Nanobody design against a bacterial DUF6194 family protein

Target, a bacterial DUF6194 family protein (possibly one domain of it): KASHLDRAGMFRLNVGTTGPLFTERFGPPPARPRKGGVVDGPWDFTAPDILTPHPVYGWMNWVAVLNPSASTLAAMDDLIEAAFGKAKTAFEKKTS

Starting nanobody, numbered sequentially along the chain: QVQLQESGGGLVQAGGSLRLSCAASGTNIRFYAMGWYRQAPGKQREWVAGILIPGAAKYADFVKGRFTISRDNAKNTVFLQMNSLKPEDTAVYYCNRGFSPDSEGSGPWGKGTQVTVSS

This is the structural model for those sequences.
Amino acid sequence: KASHLDRAGMFRLNVGTTGPLFTERFGPPPARPRKGGVVDGPWDFTAPDILTPHPVYGWMNWVAVLNPSASTLAAMDDLIEAAFGKAKTAFEKKTS
Amino acid sequence: QVQLQESGGGLVQAGGSLRLSCAASGTNIRFYAMGWYRQAPGKQREWVAGILIPGAAKYADFVKGRFTISRDNAKNTVFLQMNSLKPEDTAVYYCNRGFSPDSEGSGPWGKGTQVTVSS
Repeated sequence: KASHLDRAGMFRLNVGTTGPLFTERFGPPPARPRKGGVVDGPWDFTAPDILTPHPVYGWMNWVAVLNPSASTLAAMDDLIEAAFGKAKTAFEKKTS
Repeated sequence: QVQLQESGGGLVQAGGSLRLSCAASGTNIRFYAMGWYRQAPGKQREWVAGILIPGAAKYADFVKGRFTISRDNAKNTVFLQMNSLKPEDTAVYYCNRGFSPDSEGSGPWGKGTQVTVSS
């Protein structure tokens, strides 16, 4: 019961970004975790308002944040714009 | 615009110590890993040390325990304490947002701070 936090009170924003932008935030990406695990590193994946590598997909330049504040969201503008650019490029290749 | 201003360099004798500072503006370093690089004349810029957002530090092999990277997010500043300096540490030292141990870094770069270690 206590291990299953009420998800109605939690919001996780996940963003797939570029290698350079990931590296600015977190240094080199962590190694791919073992099946069922999370990436290794000093990050606390349960802390709100703290940008981290994605717990599962950080090895492929995904980042995540729980319940971001407005200031943290503003500090993520470059990450979010890069993610839109990747999605737009992938869409354009599929339609050409 | 991101600006990084390094300071604290100077001329010291071998075995001496210096503490470098890197004041950042136009960015909030609490959201970034931070690194120190150095470049000696005629050489490629090389990674020296990095510090992750939670505070864990990493160092190039040549540091061998002589340097300590730290950060003060409230002052938006990164530090490099350099002890037991050797003449081969002579270089211009730069800080940077992010780091990769196997790269020359990508900037943005400040003017750097000269460290000169005499024998």

Every structure and outcome here comes from computation, and no binding has been measured.

Round 1. Replacing the nanobody's Phe99 with Thr and Gly107 with Tyr is predicted to be severely damaging. In the starting design, Phe99 of CDR3 rests against target Gly27 and Pro28, while Gly107 makes no lasting contact. The variant cannot be placed reliably on the target. Losing the ring is a plausible cause, although a bulky Tyr107 might also disturb CDR3. The starting design remains the current lead.

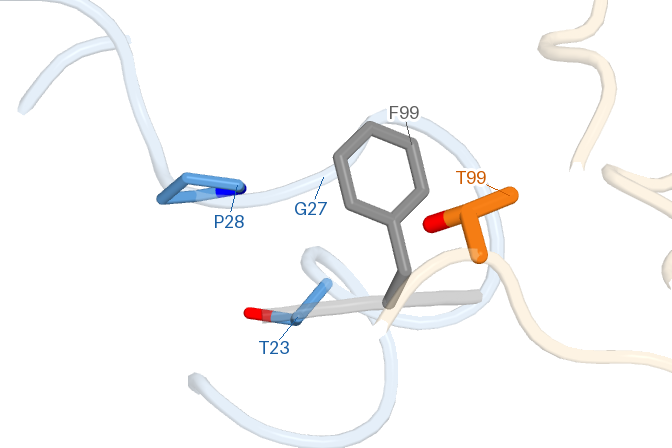
Phe99 to Thr near target Thr23, Gly27 and Pro28, with the old side chain gray, the new one orange and target residues blue. These views use one predicted model apiece and draw its polar contacts as dashes; the discussion ignores those that don't recur across predictions.

Round 2. Arg30 to Lys, in CDR1, is predicted to be neutral. Arg30 only grazes target Ser71 and Thr72, and Lys keeps the positive charge without settling against any target residue. A backbone hydrogen bond between the nanobody's Gly98 and target Glu24 also disappears, which suggests that neither contact contributes much. The current lead keeps Arg30.

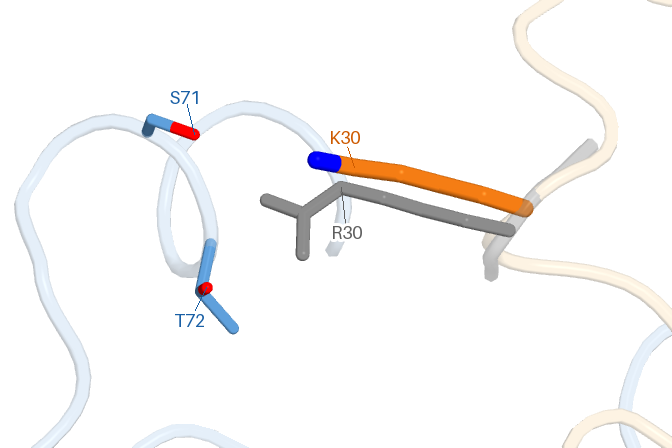
Arg30 to Lys, with target Ser71 and Thr72.

Round 3. With Leu52 to Thr, in CDR2, predicted affinity is much lower. Leu52 lies against Pro42 in a target loop, and the Thr variant has no dependable bound model. Thr is shorter and more polar, but that one original contact does not explain so large an effect. The replacement is dropped.

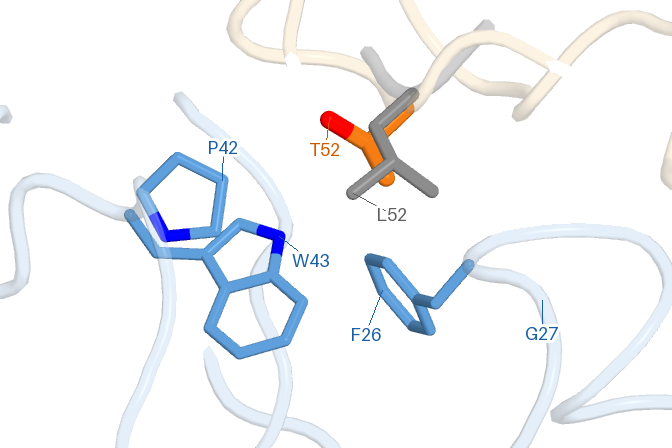
Leu52 to Thr, with target Phe26, Gly27, Pro42 and Trp43.

Round 4. The calculation strongly disfavors Arg97 to Asn. Arg97, at the start of CDR3, forms the interface's only salt bridge, with Glu24 on a target helix. With Asn, the modelled binding position becomes uncertain. Asn is uncharged and far shorter, so it probably can neither reach the carboxylate nor balance its charge. Arg97 stays.

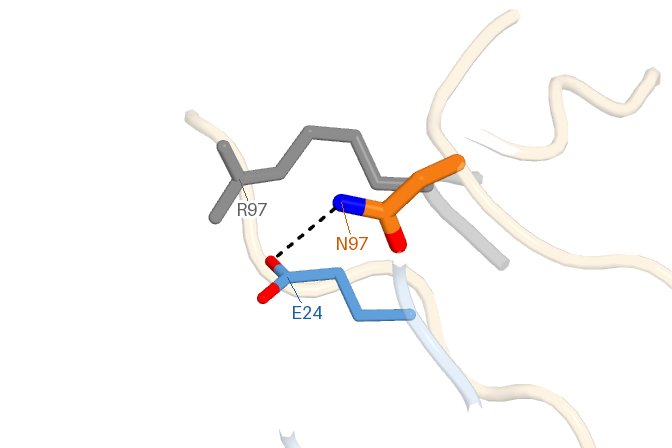
Arg97 to Asn, with target Glu24.

Round 5. Gly98 to Lys, in CDR3, is predicted to be deleterious. Gly98 hydrogen bonds from its backbone to that of target Glu24, and the Lys variant yields no trustworthy complex. A positive charge might seem to suit a site beside a glutamate, but this close approach may leave little room for a side chain. Glycine can also adopt backbone angles that other residues resist. The current lead is unchanged.

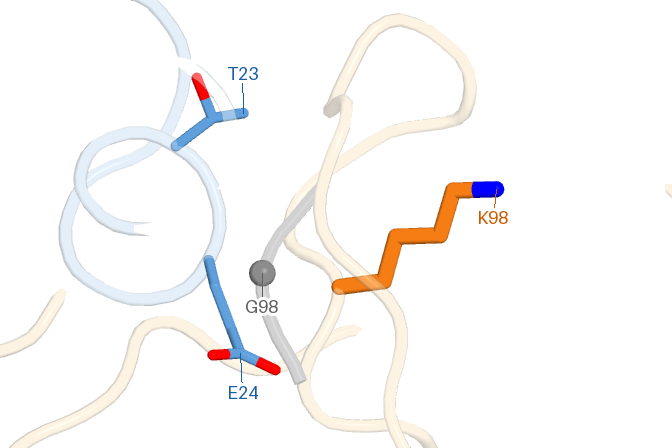
Gly98 to Lys, with target Thr23 and Glu24.

Round 6. Tyr32 to Phe, in CDR1, is predicted to be tolerated, with no clear gain or loss. Both residues lie against target Glu24 and Arg25. The ring therefore appears to do the work, probably by covering the nonpolar stems of these charged side chains, and the hydroxyl seems dispensable. Tyr32 is retained.

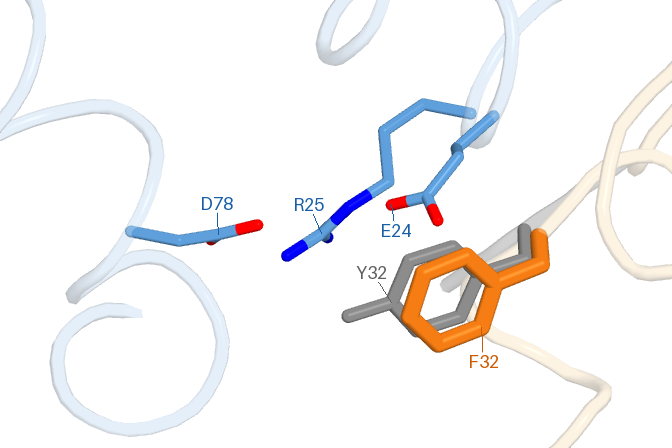
Tyr32 to Phe, with target Glu24, Arg25 and Asp78.

Round 7. Arg30 to Pro together with Gly98 to Ser is heavily disfavored by the calculation. Before the change, Arg30 brushes target Ser71 and Thr72 and Gly98 has its backbone bond to Glu24. Afterwards no reliable arrangement of the two proteins emerges. Even a small side chain at 98 may be unwelcome, but proline restricts the backbone and could distort CDR1, so the loss cannot be assigned to either. Both are discarded.

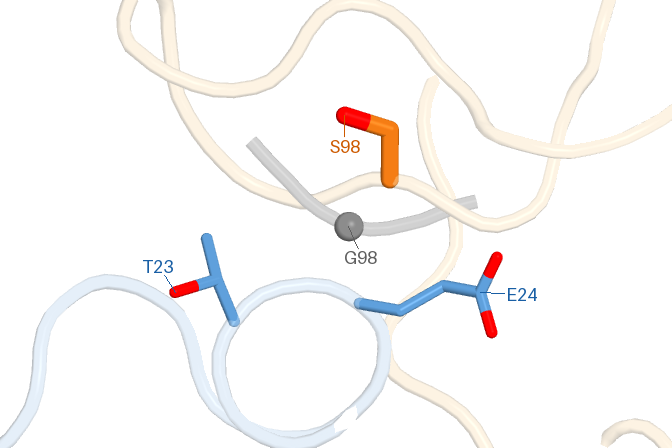
Gly98 to Ser, with target Thr23 and Glu24.

Round 8. Predicted affinity falls sharply with Ala33 to Leu and Ile53 to Asp. Ala33 of CDR1 forms backbone-to-backbone hydrogen bonds with target Glu24 and Arg25, and both it and Ile53 of CDR2 touch target Phe26. The variant has no convincing bound structure. Leu may crowd the paired backbones, while Asp would put a charge, which is costly to bury, against an aromatic ring. Either could be enough, and neither is kept.

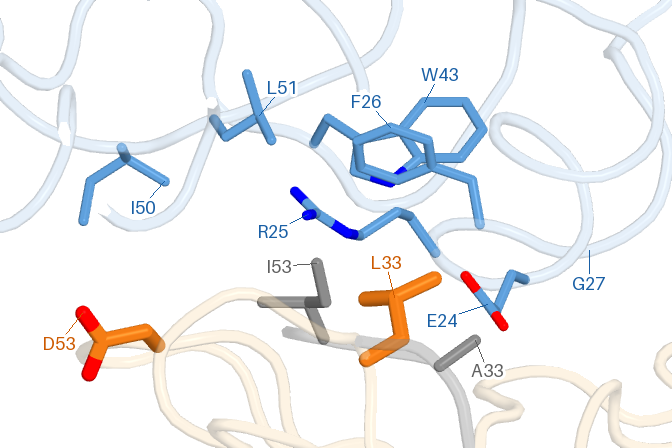
Ala33 to Leu and Ile53 to Asp, with target Glu24, Arg25, Phe26, Gly27, Trp43, Ile50 and Leu51.

Round 9. Combining Tyr32 to His with Phe99 to Ala is predicted to be highly deleterious. The original rings cover adjoining parts of the target, Tyr32 at Glu24 and Arg25 and Phe99 at Gly27 and Pro28. With one made smaller and more polar and the other cut to a methyl group, the nanobody's placement is in doubt. Reduced nonpolar contact is a likely reason, though the share of each replacement is unknown. The current lead stands.

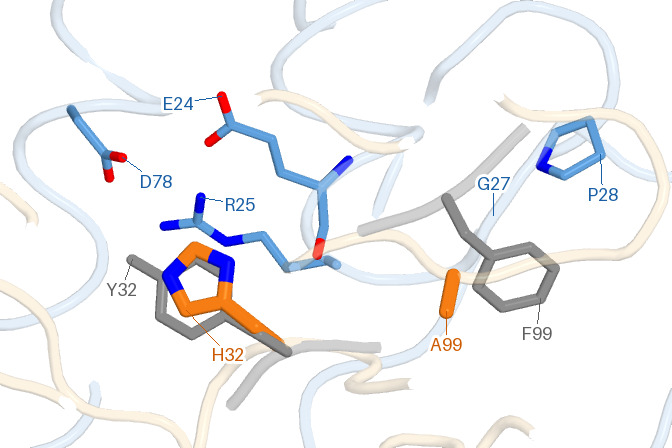
Tyr32 to His and Phe99 to Ala, with target Glu24, Arg25, Gly27, Pro28 and Asp78.

Round 10. For Leu52 to Val paired with Phe99 to His, predicted affinity is lower. Val52 touches target Phe26 in place of Pro42, and His99 gives up Gly27 and Pro28 for a glancing contact with Glu24. The nanobody's Pro101 also leaves Pro28. In exchange, its Ala33 rests against target Arg25 and its Ile53 gains a backbone hydrogen bond to target Trp43. These gains may fail to offset CDR3's release of Pro28, but the two replacements are not separated here. Neither is carried forward.

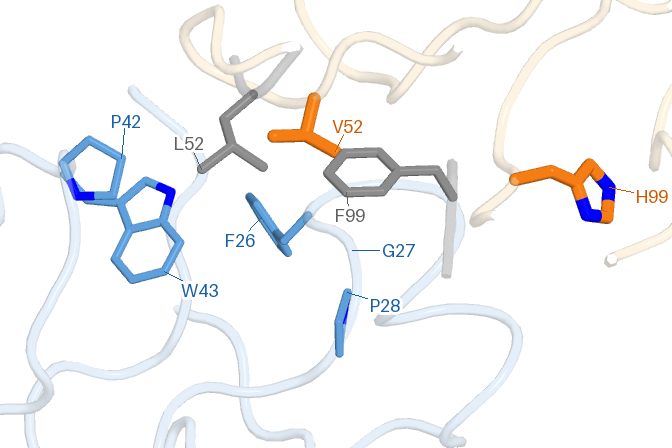
Leu52 to Val and Phe99 to His, with target Phe26, Gly27, Pro28, Pro42 and Trp43.

Round 11. Phe99 to Gln is predicted to be very damaging. The ring's contact with target Gly27 and Pro28 gives way to a complex that cannot be modelled with confidence. As a lone replacement, this shows that position 99 is sensitive in its own right. Glycine leaves the target's backbone exposed and proline offers a nonpolar ring, a surface that a flat aromatic group probably covers better than a flexible amide does. Phe99 remains.

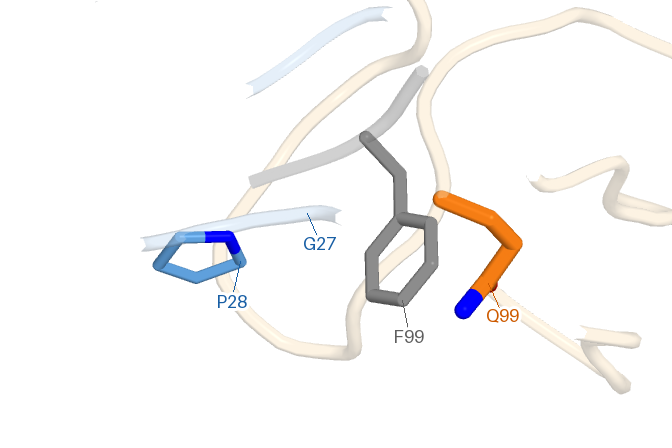
Phe99 to Gln, with target Gly27 and Pro28.

Round 12. Gly98 to His gives a much lower predicted affinity. Where Gly98 meets the backbone of target Glu24, the His variant finds no well-supported fit. All three variants with a side chain here have fared worse. Since the hydrogen bond is lost without penalty in round 2, glycine's small size or backbone freedom probably matters more than the bond itself. The current lead keeps Gly98.

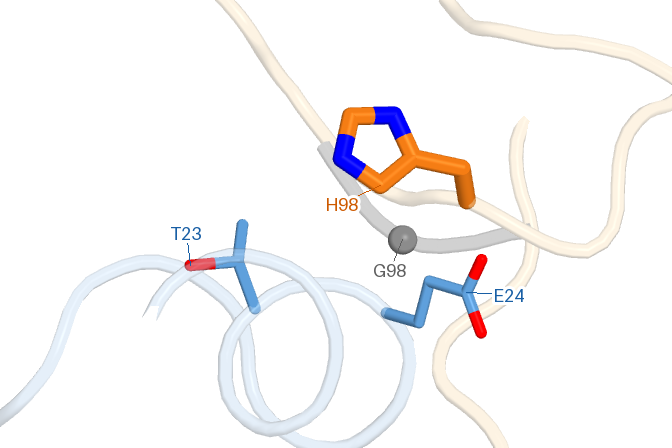
Gly98 to His, with target Thr23 and Glu24.

Round 13. Arg97 to Tyr is strongly disfavored by the calculation. Tyr cannot reproduce the salt bridge to target Glu24, and the variant's position on the target is unresolved. A small amide and a large aromatic residue now give the same result, which points to a need for arginine's charge and reach. The starting design is still the current lead.

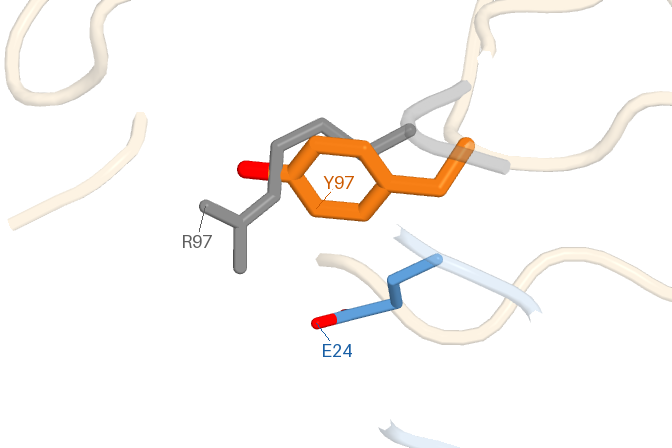
Arg97 to Tyr, laid onto the earlier design's pose, with target Glu24.

Round 14. Phe31 to Trp, in CDR1, is predicted to be advantageous. Like Phe, Trp sits against Thr72 and Ala75 on a target helix. Because the partners are the same, the contacts alone do not account for the gain, but the broader indole ring may cover these small side chains more completely. The Trp31 variant becomes the current lead.

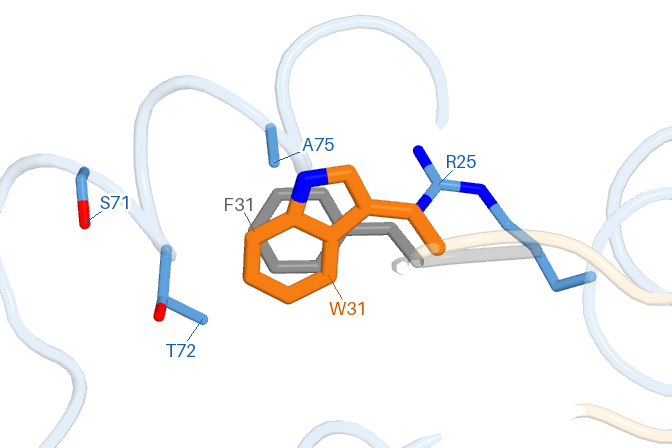
Phe31 to Trp, with target Arg25, Ser71, Thr72 and Ala75.

Round 15. Ala33 to Leu, made on the current lead, is predicted to be severely deleterious. Ala33 pairs its backbone with target Glu24 and Arg25 and touches Phe26, whereas the Leu variant has no credible docked structure. This replacement is thus harmful in the calculation even without the Asp53 of round 8. The likely reason is that the backbones approach too closely to admit a branched side chain. Ala33 is kept.

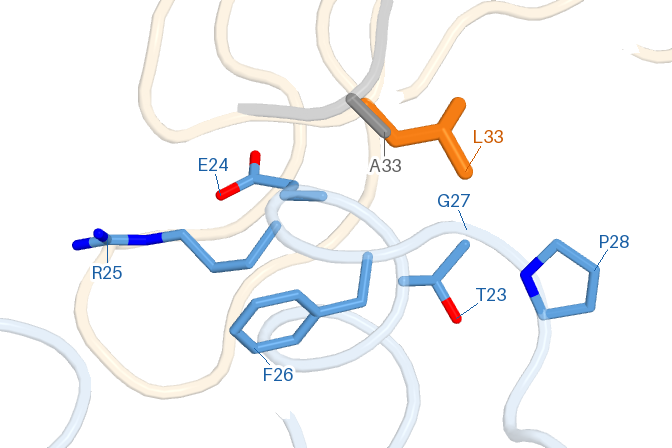
Ala33 to Leu, laid onto the earlier design's pose, with target Thr23, Glu24, Arg25, Phe26, Gly27 and Pro28.

Round 16. With Ile53 to Met, predicted affinity is higher. Met preserves the contact with target Phe26 and extends to Arg25. Elsewhere, the nanobody's Trp31 gains a backbone hydrogen bond to Arg25, and its Leu52 now touches target Trp43. Met is still nonpolar but is longer and more flexible than Ile, which may let CDR1 and CDR2 settle more closely on the target. The current lead now carries Trp31 and Met53.

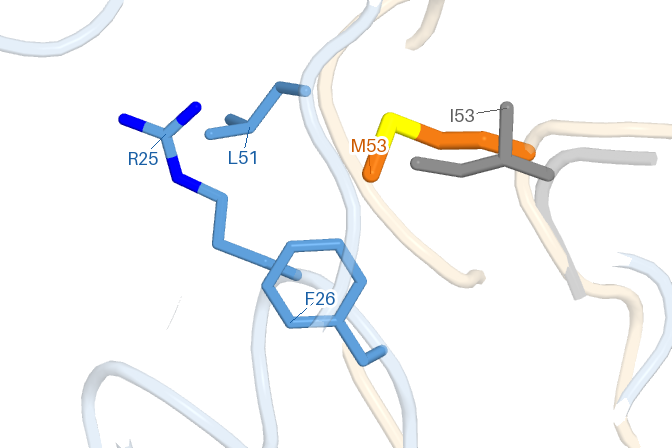
Ile53 to Met, with target Arg25, Phe26 and Leu51.

Round 17. The effect of Phe99 to Tyr is predicted to be neutral. Tyr covers target Gly27 and Pro28 just as Phe does, consistent with a preference for a six-membered aromatic ring. Other contacts shift: Met53 trades target Arg25 and Phe26 for Pro42, Leu52 picks up Phe26, and Trp31 loses its hydrogen bond to Arg25. The rearrangement brings no net benefit, so the current lead retains Phe99.

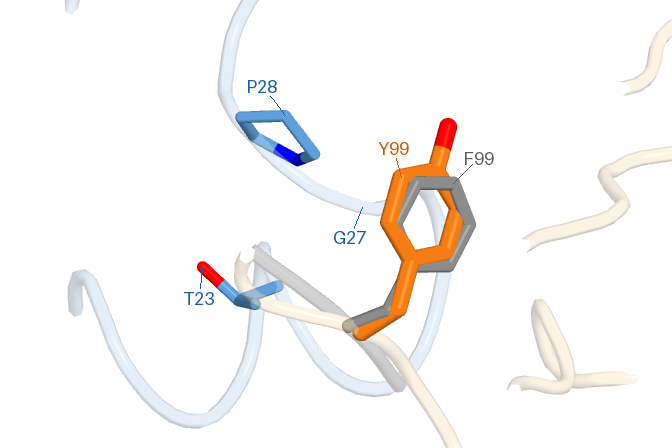
Phe99 to Tyr, with target Thr23, Gly27 and Pro28.

Round 18. Arg30 to Lys together with Leu52 to Thr is predicted to be beneficial. Neither Arg nor Lys at 30 holds a contact with the target, and Thr52 keeps Leu's contact with target Pro42 while giving up Trp43. These changes do not explain the improvement. In the starting design, Lys30 alone is neutral and Thr52 alone is strongly disfavored, so the surrounding sequence evidently matters. Trp31 and Met53 may make the smaller residue at 52 acceptable, but neither new replacement is tried singly alongside them, and the credit belongs to the pair. Both enter the current lead.

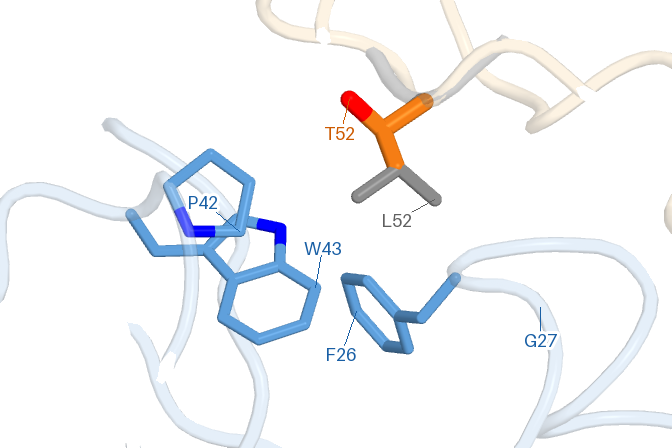
Leu52 to Thr, with target Phe26, Gly27, Pro42 and Trp43.

The best design overall carries Arg30 to Lys, Phe31 to Trp, Leu52 to Thr and Ile53 to Met. Its interface is modelled with confidence, and its predicted affinity is far higher than that of the starting nanobody.

Final sequence: QVQLQESGGGLVQAGGSLRLSCAASGTNIKWYAMGWYRQAPGKQREWVAGITMPGAAKYADFVKGRFTISRDNAKNTVFLQMNSLKPEDTAVYYCNRGFSPDSEGSGPWGKGTQVTVSS

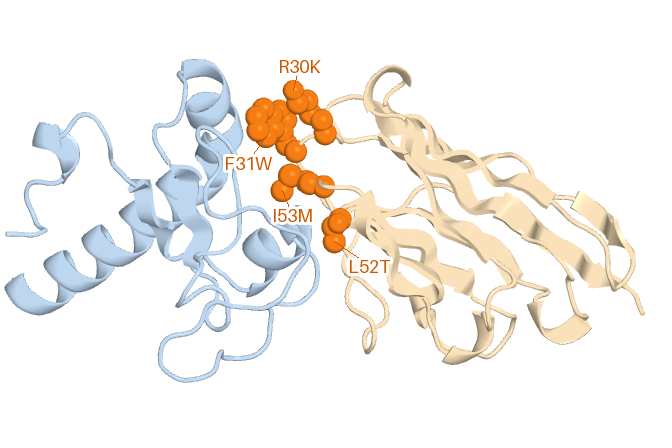
The whole final complex, with the target pale blue, the nanobody pale orange and the side chains that differ from the start as orange spheres.

The predictions favor a binder centered on the target's stretch from Glu24 to Pro28. On the nanobody, that means Arg97 for the salt bridge to Glu24, a small Ala33 whose backbone pairs with Glu24 and Arg25, and glycine at 98. Tyr or Phe suits position 32, against Glu24 and Arg25, and either also suits position 99, which covers Gly27 and Pro28 with Pro101 adding a contact to Pro28.

Around this center, the calculation prefers the larger Trp at 31 against target Thr72 and Ala75, and the flexible, nonpolar Met at 53 against Arg25 and Phe26. The nanobody's Thr52, Pro54 and Ala56 meet target Pro42, and Pro54 also touches Trp43, although 54 and 56 are never varied. Thr52 is favored only in the company of Lys30, Trp31 and Met53, and position 30 itself makes no contact in the final model.

The changes to avoid, by these predictions, are removing the charge at 97, adding bulk at 33 or 98, and exchanging the ring at 99 for a flexible polar side chain. Pro30, His32, Val52, Asp53, Ser98, Tyr107 and Thr, Ala or His at 99 appear only in disfavored pairs, so their individual effects remain uncertain.